Client: The target is a DUF2442 domain-containing protein from unclassified Candidatus Hydrogenedentes, or possibly one domain of it: MIRIVEAKAHDDYTVSLVFEDGVQGVVDLSHLKDKGLFHAWSDKTFFLSLQLGGDGALRWGEDIEICPDALYLRVTGKTPEDLFSIPIPETTHA

The starting design is an 87-residue minibinder: GSLKSKIFRKTFKDKKGNEYVAEVDLNDGILSFKLNGKKIFEKMFAPLGENIEIEAELDEKTNKLYVWLYDLDTEKEFEYVRKIKKQ

This is the structural model for those sequences.
């Protein structure tokens, strides 16, 4: 699992990211803001309160999380096959 | 419903009759947990294939909810665990 080592939320629903392999980018998360618990991001102060967990995932409060692998694919444009290519029987923590 | 080709769900009850639902929506890449109809946790995850199985259970001794997603095409297993309040 690739880990995020730096993250910063912005008031336009984007997040700047640095991954442990040196990859960097900005991801637009606005497509989530009207879905389920992610609606809490309508409070911009809450969205800006983004924390990086010890496992390298993004967290808002106790109930909202984003897997770093999801963000890595968005930043790099890679497919899951590119990231998890052949053949590794493994359990992946998301 | 039967027309929801990218939503997978596992429902179970604990010994007190509380209803837990683990749901994966592949359209949005969102895993959610519901307790008695109320969402208590959501997580965005990396895309999976369209051919998956979902299992879920509560360990009542530890109050941990487990969800396992098994991708039937790649044979990879993903485990998600979340501690909840004692019911």
């Amino acid at each position: 699992m690739i880990r995020i080592v730096e993250a910063k939320a912005h008031d336009d629903y984007t997040v700047s990211l640095v991954f442990e392999d040196g990859v960097q980018g900005v991801v637009d998360l606005s497509h989530l803001k009207d879905k389920g618990l992610f609606h809490a991001w309508s409070d911009k102060t809450f969205f800006l309160s983004l924390q990086l967990g010890g496992d390298g995932a993004l967290r808002w409060g106790e109930d909202i999380e984003i897997c770093p692998d999801a963000l890595y694919l968005r930043v790099t444009g890679k497919t899951p096959e590119d990231l998890f290519s052949i053949p590794i029987p493994e359990t992946t923590h998301a | 419903g039967s027309l929801k080709s990218k939503i997978f769900r596992k429902t179970f009850k604990d010994k007190k009759g509380n209803e837990y639902v683990a749901e994966v929506d592949l359209n949005d890449g969102i895993l959610s947990f519901k307790l008695n109809g109320k969402k208590i946790f959501e997580k965005m995850f990396a895309p999976l294939g369209e051919n998956i199985e979902i299992e879920a259970e509560l360990d009542e001794k530890t109050n941990k909810l487990y969800v396992w997603l098994y991708d039937l095409d790649t044979e990879k297993e993903f485990e998600y665990v979340r501690k909840i309040k004692k019911q």

Where do they meet?

Consultant: The binder's fourth strand pairs with the target backbone at D63, E65 and C67, along an acidic edge. Beside it, target L32, L37 and F38 form a hydrophobic patch near K35. The binder also reaches the target's helical residues D69, A70, L73 and F84. The structures, and whether a substitution helps, hurts or preserves binding, are all computed rather than measured.

Client: How does the F41→S, F78→S mutant compare with the starting design?

Consultant: It is predicted to fall short. In the fourth strand, F41 lies against target D63 and E65, whereas serine only grazes L37 and D63. In the seventh, position 78 loses target T92. Removing the rings probably leaves too little surface buried. The start remains the running best.

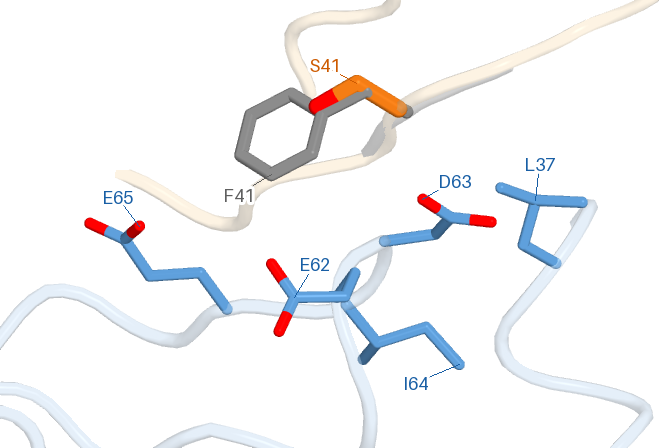
F41→S near target D63 and E65, with the old side chain gray, the new one orange and target residues blue. Here and below, any dashes link polar atoms that lie close in one sampled model; the discussion ignores those that don't recur across predictions.

Client: Is F45→V, A46→S, R82→E likely to strengthen binding?

Consultant: No, it is predicted to weaken it greatly, and no reliable complex emerges. Loop residue F45 only brushes the target, but A46 rests on target D69 and A70, and R82 forms a salt bridge with target D63. Glutamate could repel that aspartate, though the three effects cannot be separated.

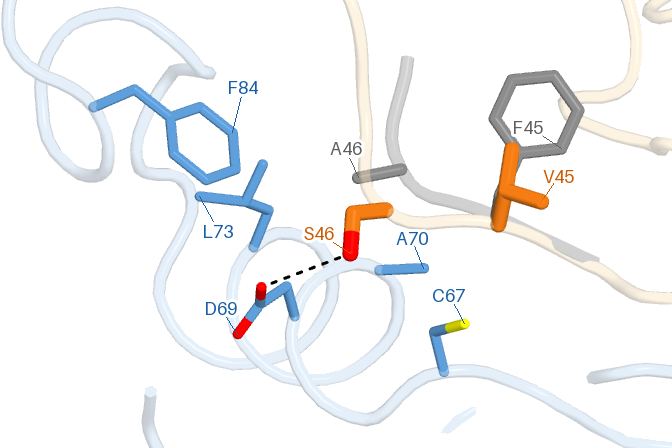
A46→S and F45→V near target C67, D69 and A70.

Client: Describe how the K76→H mutant binds.

Consultant: In the model, about as well as the running best. Like lysine, this seventh-strand histidine leans on target F84 and hydrogen-bonds to its backbone, so a full positive charge seems unnecessary. The lysine stays.

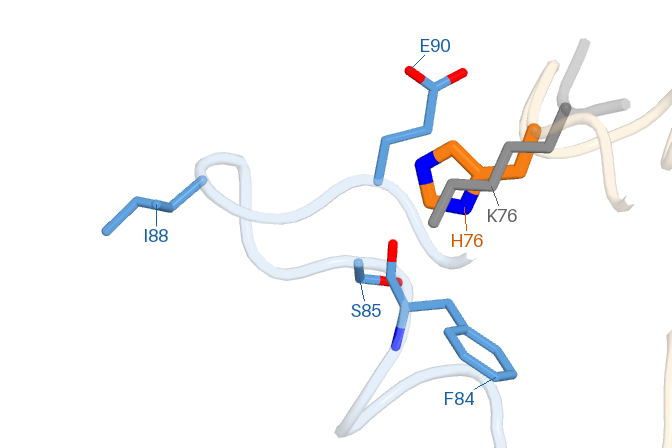
K76→H beside target F84 and S85.

Client: How does D28→N, E42→I, K43→S compare?

Consultant: Its predicted affinity is lower. Loop residue 28 loses its salt bridge with target K35, and strand residue 43 loses its own with target E65. I42 keeps the strand pairing and adds target F38 and I64, but cannot make glutamate's hydrogen bond to the L37 backbone. The lost polar interactions may outweigh the extra packing.

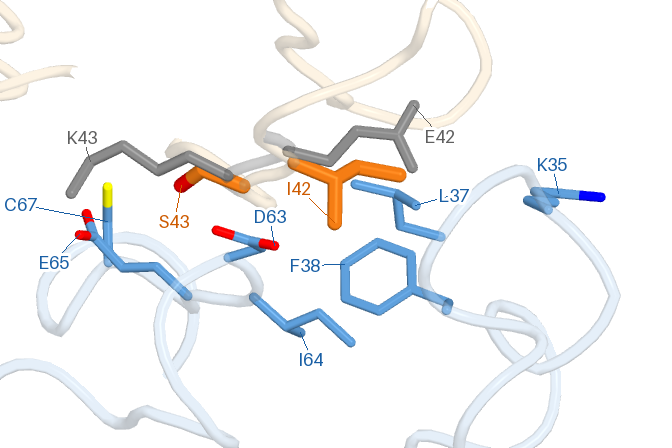
E42→I and K43→S near target L37, F38 and E65.

Client: Is I30→F, E42→L expected to improve affinity?

Consultant: No, a large loss is expected, with no dependable binding arrangement. I30, in the third strand, nestles against target L32, K35 and F38, and E42 sits close by on G36 and L37. Either replacement might fit that patch poorly despite being hydrophobic.

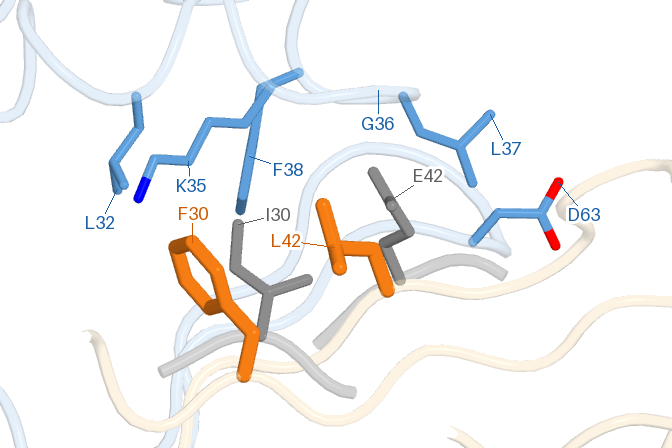
E42→L and I30→F near target L32, L37 and F38.

Client: Describe the binding of D28→S, F41→W.

Consultant: It is predicted to be far weaker, and its placement on the target is uncertain. Serine cannot keep the salt bridge with target K35, and tryptophan may be too broad for the spot F41 occupies over target D63 and E65.

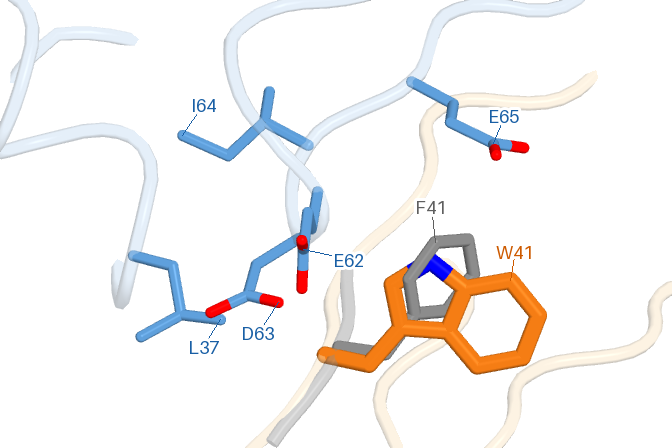
F41→W beside target D63 and E65.

Client: Where does F78→Y stand against the running best?

Consultant: The prediction is a close match. Tyrosine keeps the ring on target T92 and also reaches A94, at the end of the target chain, with no evident benefit. It is not adopted here.

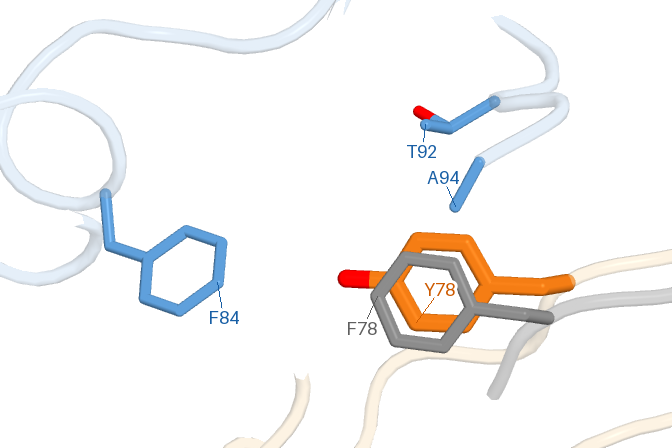
F78→Y near target T92 and A94.

Client: Is K39→V, E42→F expected to strengthen binding?

Consultant: No, the prediction is a severe weakening, with no trustworthy model of the complex. Both original residues lie in the fourth strand and touch target L37. Valine shortens the reach at 39, while a ring at 42 could crowd the paired strands.

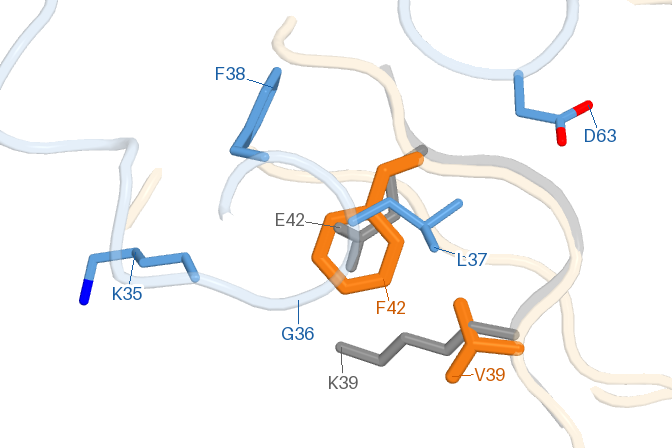
E42→F and K39→V around target G36, L37 and F38.

Client: Describe how T74→I binds.

Consultant: More tightly than the running best, by prediction. This loop threonine has no lasting contact with the target, whereas isoleucine settles against target E81, F84 and S85. Binder M44 slips off target A70, but the new nonpolar contact apparently more than compensates. This mutant becomes the running best.

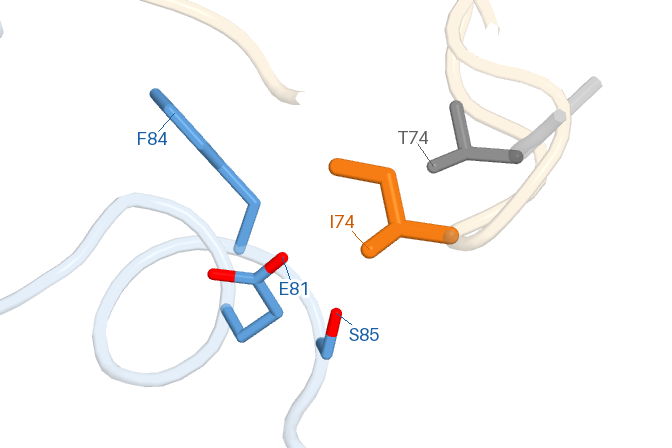
T74→I beside target E81, F84 and S85.

Client: How does E42→V compare?

Consultant: Their computed affinities are about equal. Valine gives up target G36 and the hydrogen bond to the L37 backbone, but stays on L37 and F38, adds I64 and preserves the strand pairing. Glutamate thus appears dispensable, though it stays for now.

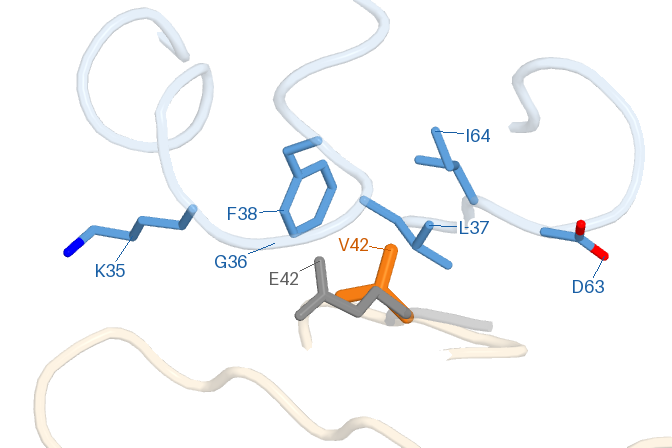
E42→V near target L37, F38 and I64.

Client: Is M44→Y, F45→I likely to help?

Consultant: Yes, a gain is predicted. Y44 retains methionine's backbone bonds to target E65 and C67 and its packing on L32 and I66, while adding A70 and a hydrogen bond to R74. A ring with a polar tip suits a hydrophobic site bordered by arginine. Position 45 only skims the target either way, so tyrosine is the more plausible cause, though it is not isolated. Both carry forward.

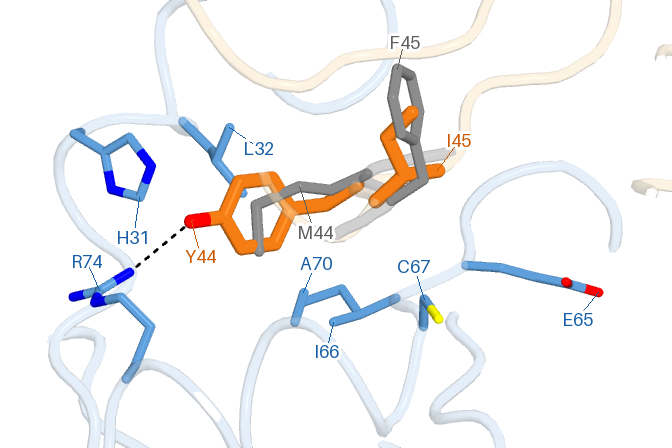
M44→Y and F45→I near target L32, I66, A70 and R74.

Client: Describe the binding of E42→A, R82→K.

Consultant: It is modelled as tighter than the running best. Alanine keeps the strand pairing and touches target L37 and F38, losing G36 and the hydrogen bond to L37. K82 still bonds to the target E62 backbone but drops the salt bridge with D63. These contacts do not explain the gain, although alanine may avoid the cost of partly burying a charge. Both are kept.

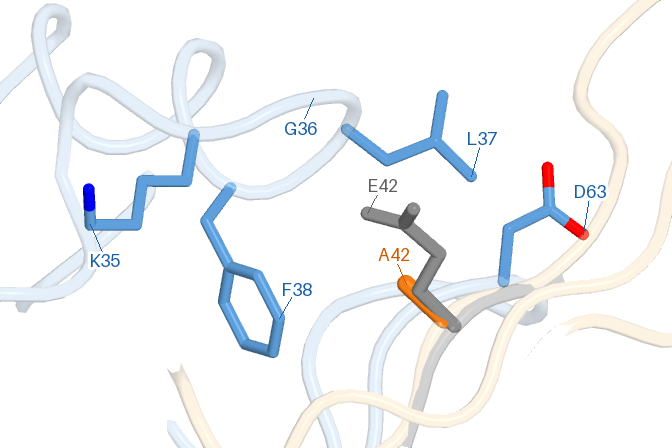
E42→A near target L37 and F38.

Client: How does K43→E, I45→M, F78→Y measure up?

Consultant: It falls far short in the prediction. The salt bridge between K43 and target E65 gives way to neighboring negative charges, the likeliest cause. Position 45 remains marginal and the ring at 78, now on target F84, stays there, although binder A46 loses F84.

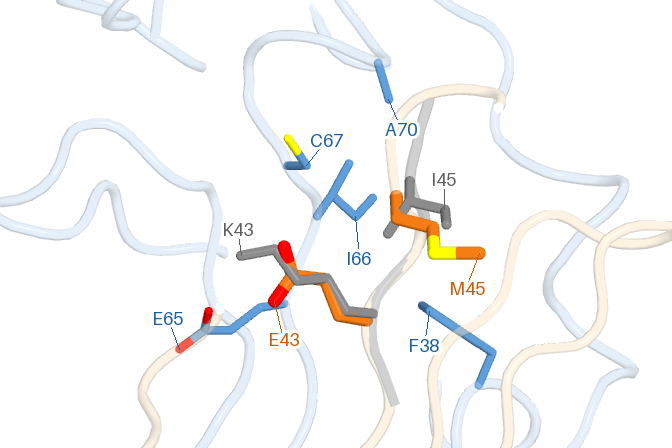
K43→E and I45→M near target E65 and C67.

Client: Is I30→G, I45→M, F78→L predicted to bind better?

Consultant: No, it is expected to do much worse. Glycine abandons target L32, K35 and F38, and leucine scarcely reaches target F84, while M45 picks up C67. Uncovering the hydrophobic patch is a plausible cause, and glycine may also loosen the binder's strand.

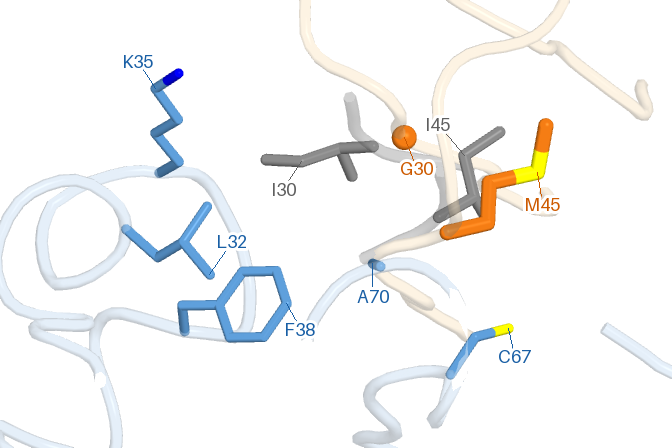
I30→G and I45→M near target L32, F38 and C67.

Client: Describe how K39→P, F41→Y binds.

Consultant: Much as the running best does, according to the prediction. Proline still touches target L37. Tyrosine still covers target D63 and E65 and adds a hydrogen bond to E65, without net gain. Neither carries forward.

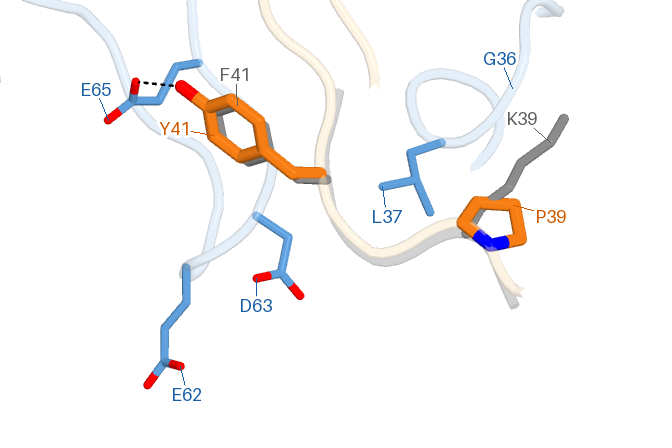
F41→Y and K39→P near target L37, D63 and E65.

Client: How does A46→V, K76→H, F78→Y compare?

Consultant: It is predicted to outperform the running best. V46 keeps target D69 and A70 and trades F84 for L73. H76 rests on target F84, which lysine by now only grazes, Y78 stays on that ring, and binder I74 gains target P80. The substitutions at 76 and 78 were each neutral on the starting design, which hints at valine's extra nonpolar bulk, but the background has changed. All three are kept.

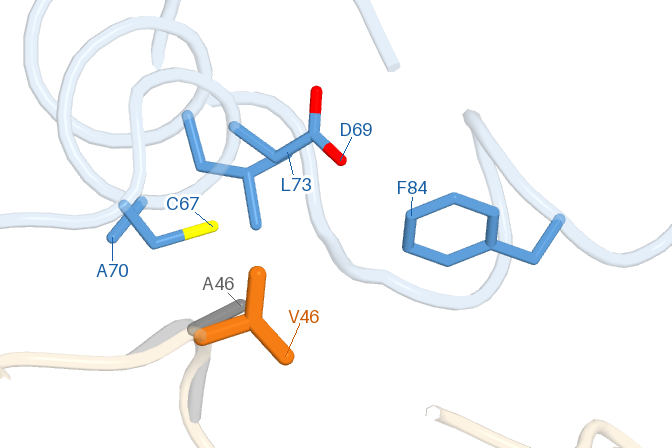
A46→V near target D69, A70 and L73.

Client: Is I45→F, H76→W likely to strengthen binding?

Consultant: No, it is predicted to weaken it sharply. F45 only skims target C67 and A70, as isoleucine does, and W76 still meets target F84. Binder I74 loses target P80 while V46 gains F84, so the larger rings may shift the fit, but the contacts hardly explain so large a drop.

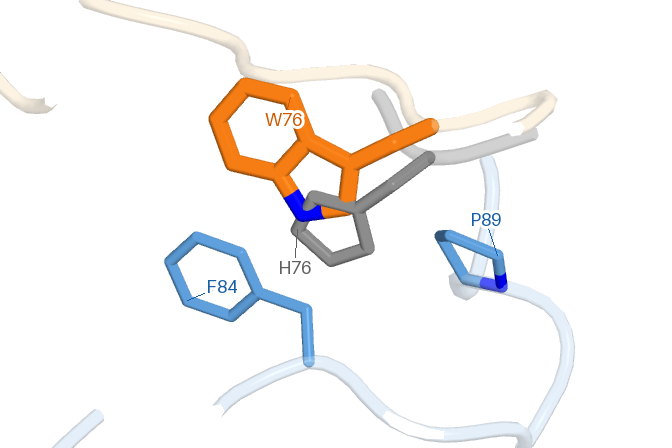
H76→W near target F84 and P89.

Client: Which design is best overall?

Consultant: The one carrying E42→A, M44→Y, F45→I, A46→V, T74→I, K76→H, F78→Y and R82→K. It is predicted to bind far better than the start, with a confidently modelled interface. Its sequence is: GSLKSKIFRKTFKDKKGNEYVAEVDLNDGILSFKLNGKKIFAKYIVPLGENIEIEAELDEKTNKLYVWLYDLDIEHEYEYVKKIKKQ

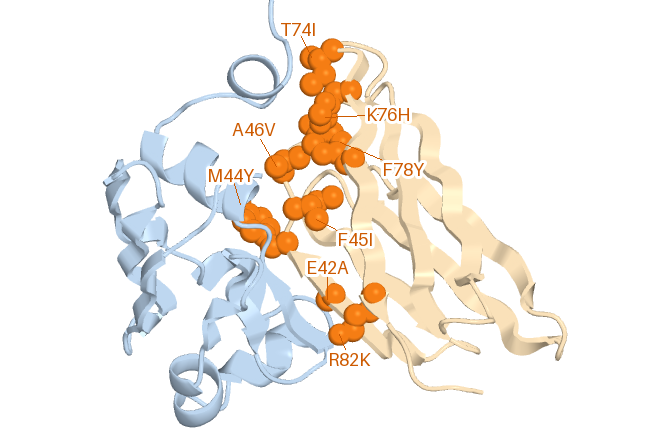
The final complex, with the target pale blue, the binder pale orange and the changed side chains as orange spheres.

Client: What does this target want from a binder?

Consultant: The predictions favor a strand whose positions 42 and 44 pair with the target backbone at D63, E65 and C67. Along it, they favor phenylalanine or tyrosine at 41, a compact residue such as alanine at 42, lysine at 43 facing target E65, and tyrosine at 44 reaching target R74. Binder I30 covers target L32 and F38, with D28 pairing with target K35. Around the target's helices, the preference is for branched nonpolar residues at 46 and 74, and for histidine at 76 and an aromatic ring at 78 against target F84.

They disfavor acidic residues at 43 or 82 opposite the target's acidic edge, stripping down the side chains at 30, 41 or 78, bulk at 30 or 42, and tryptophan at 41 or 76. Those warnings all come from mutants with several substitutions, so each is an inference.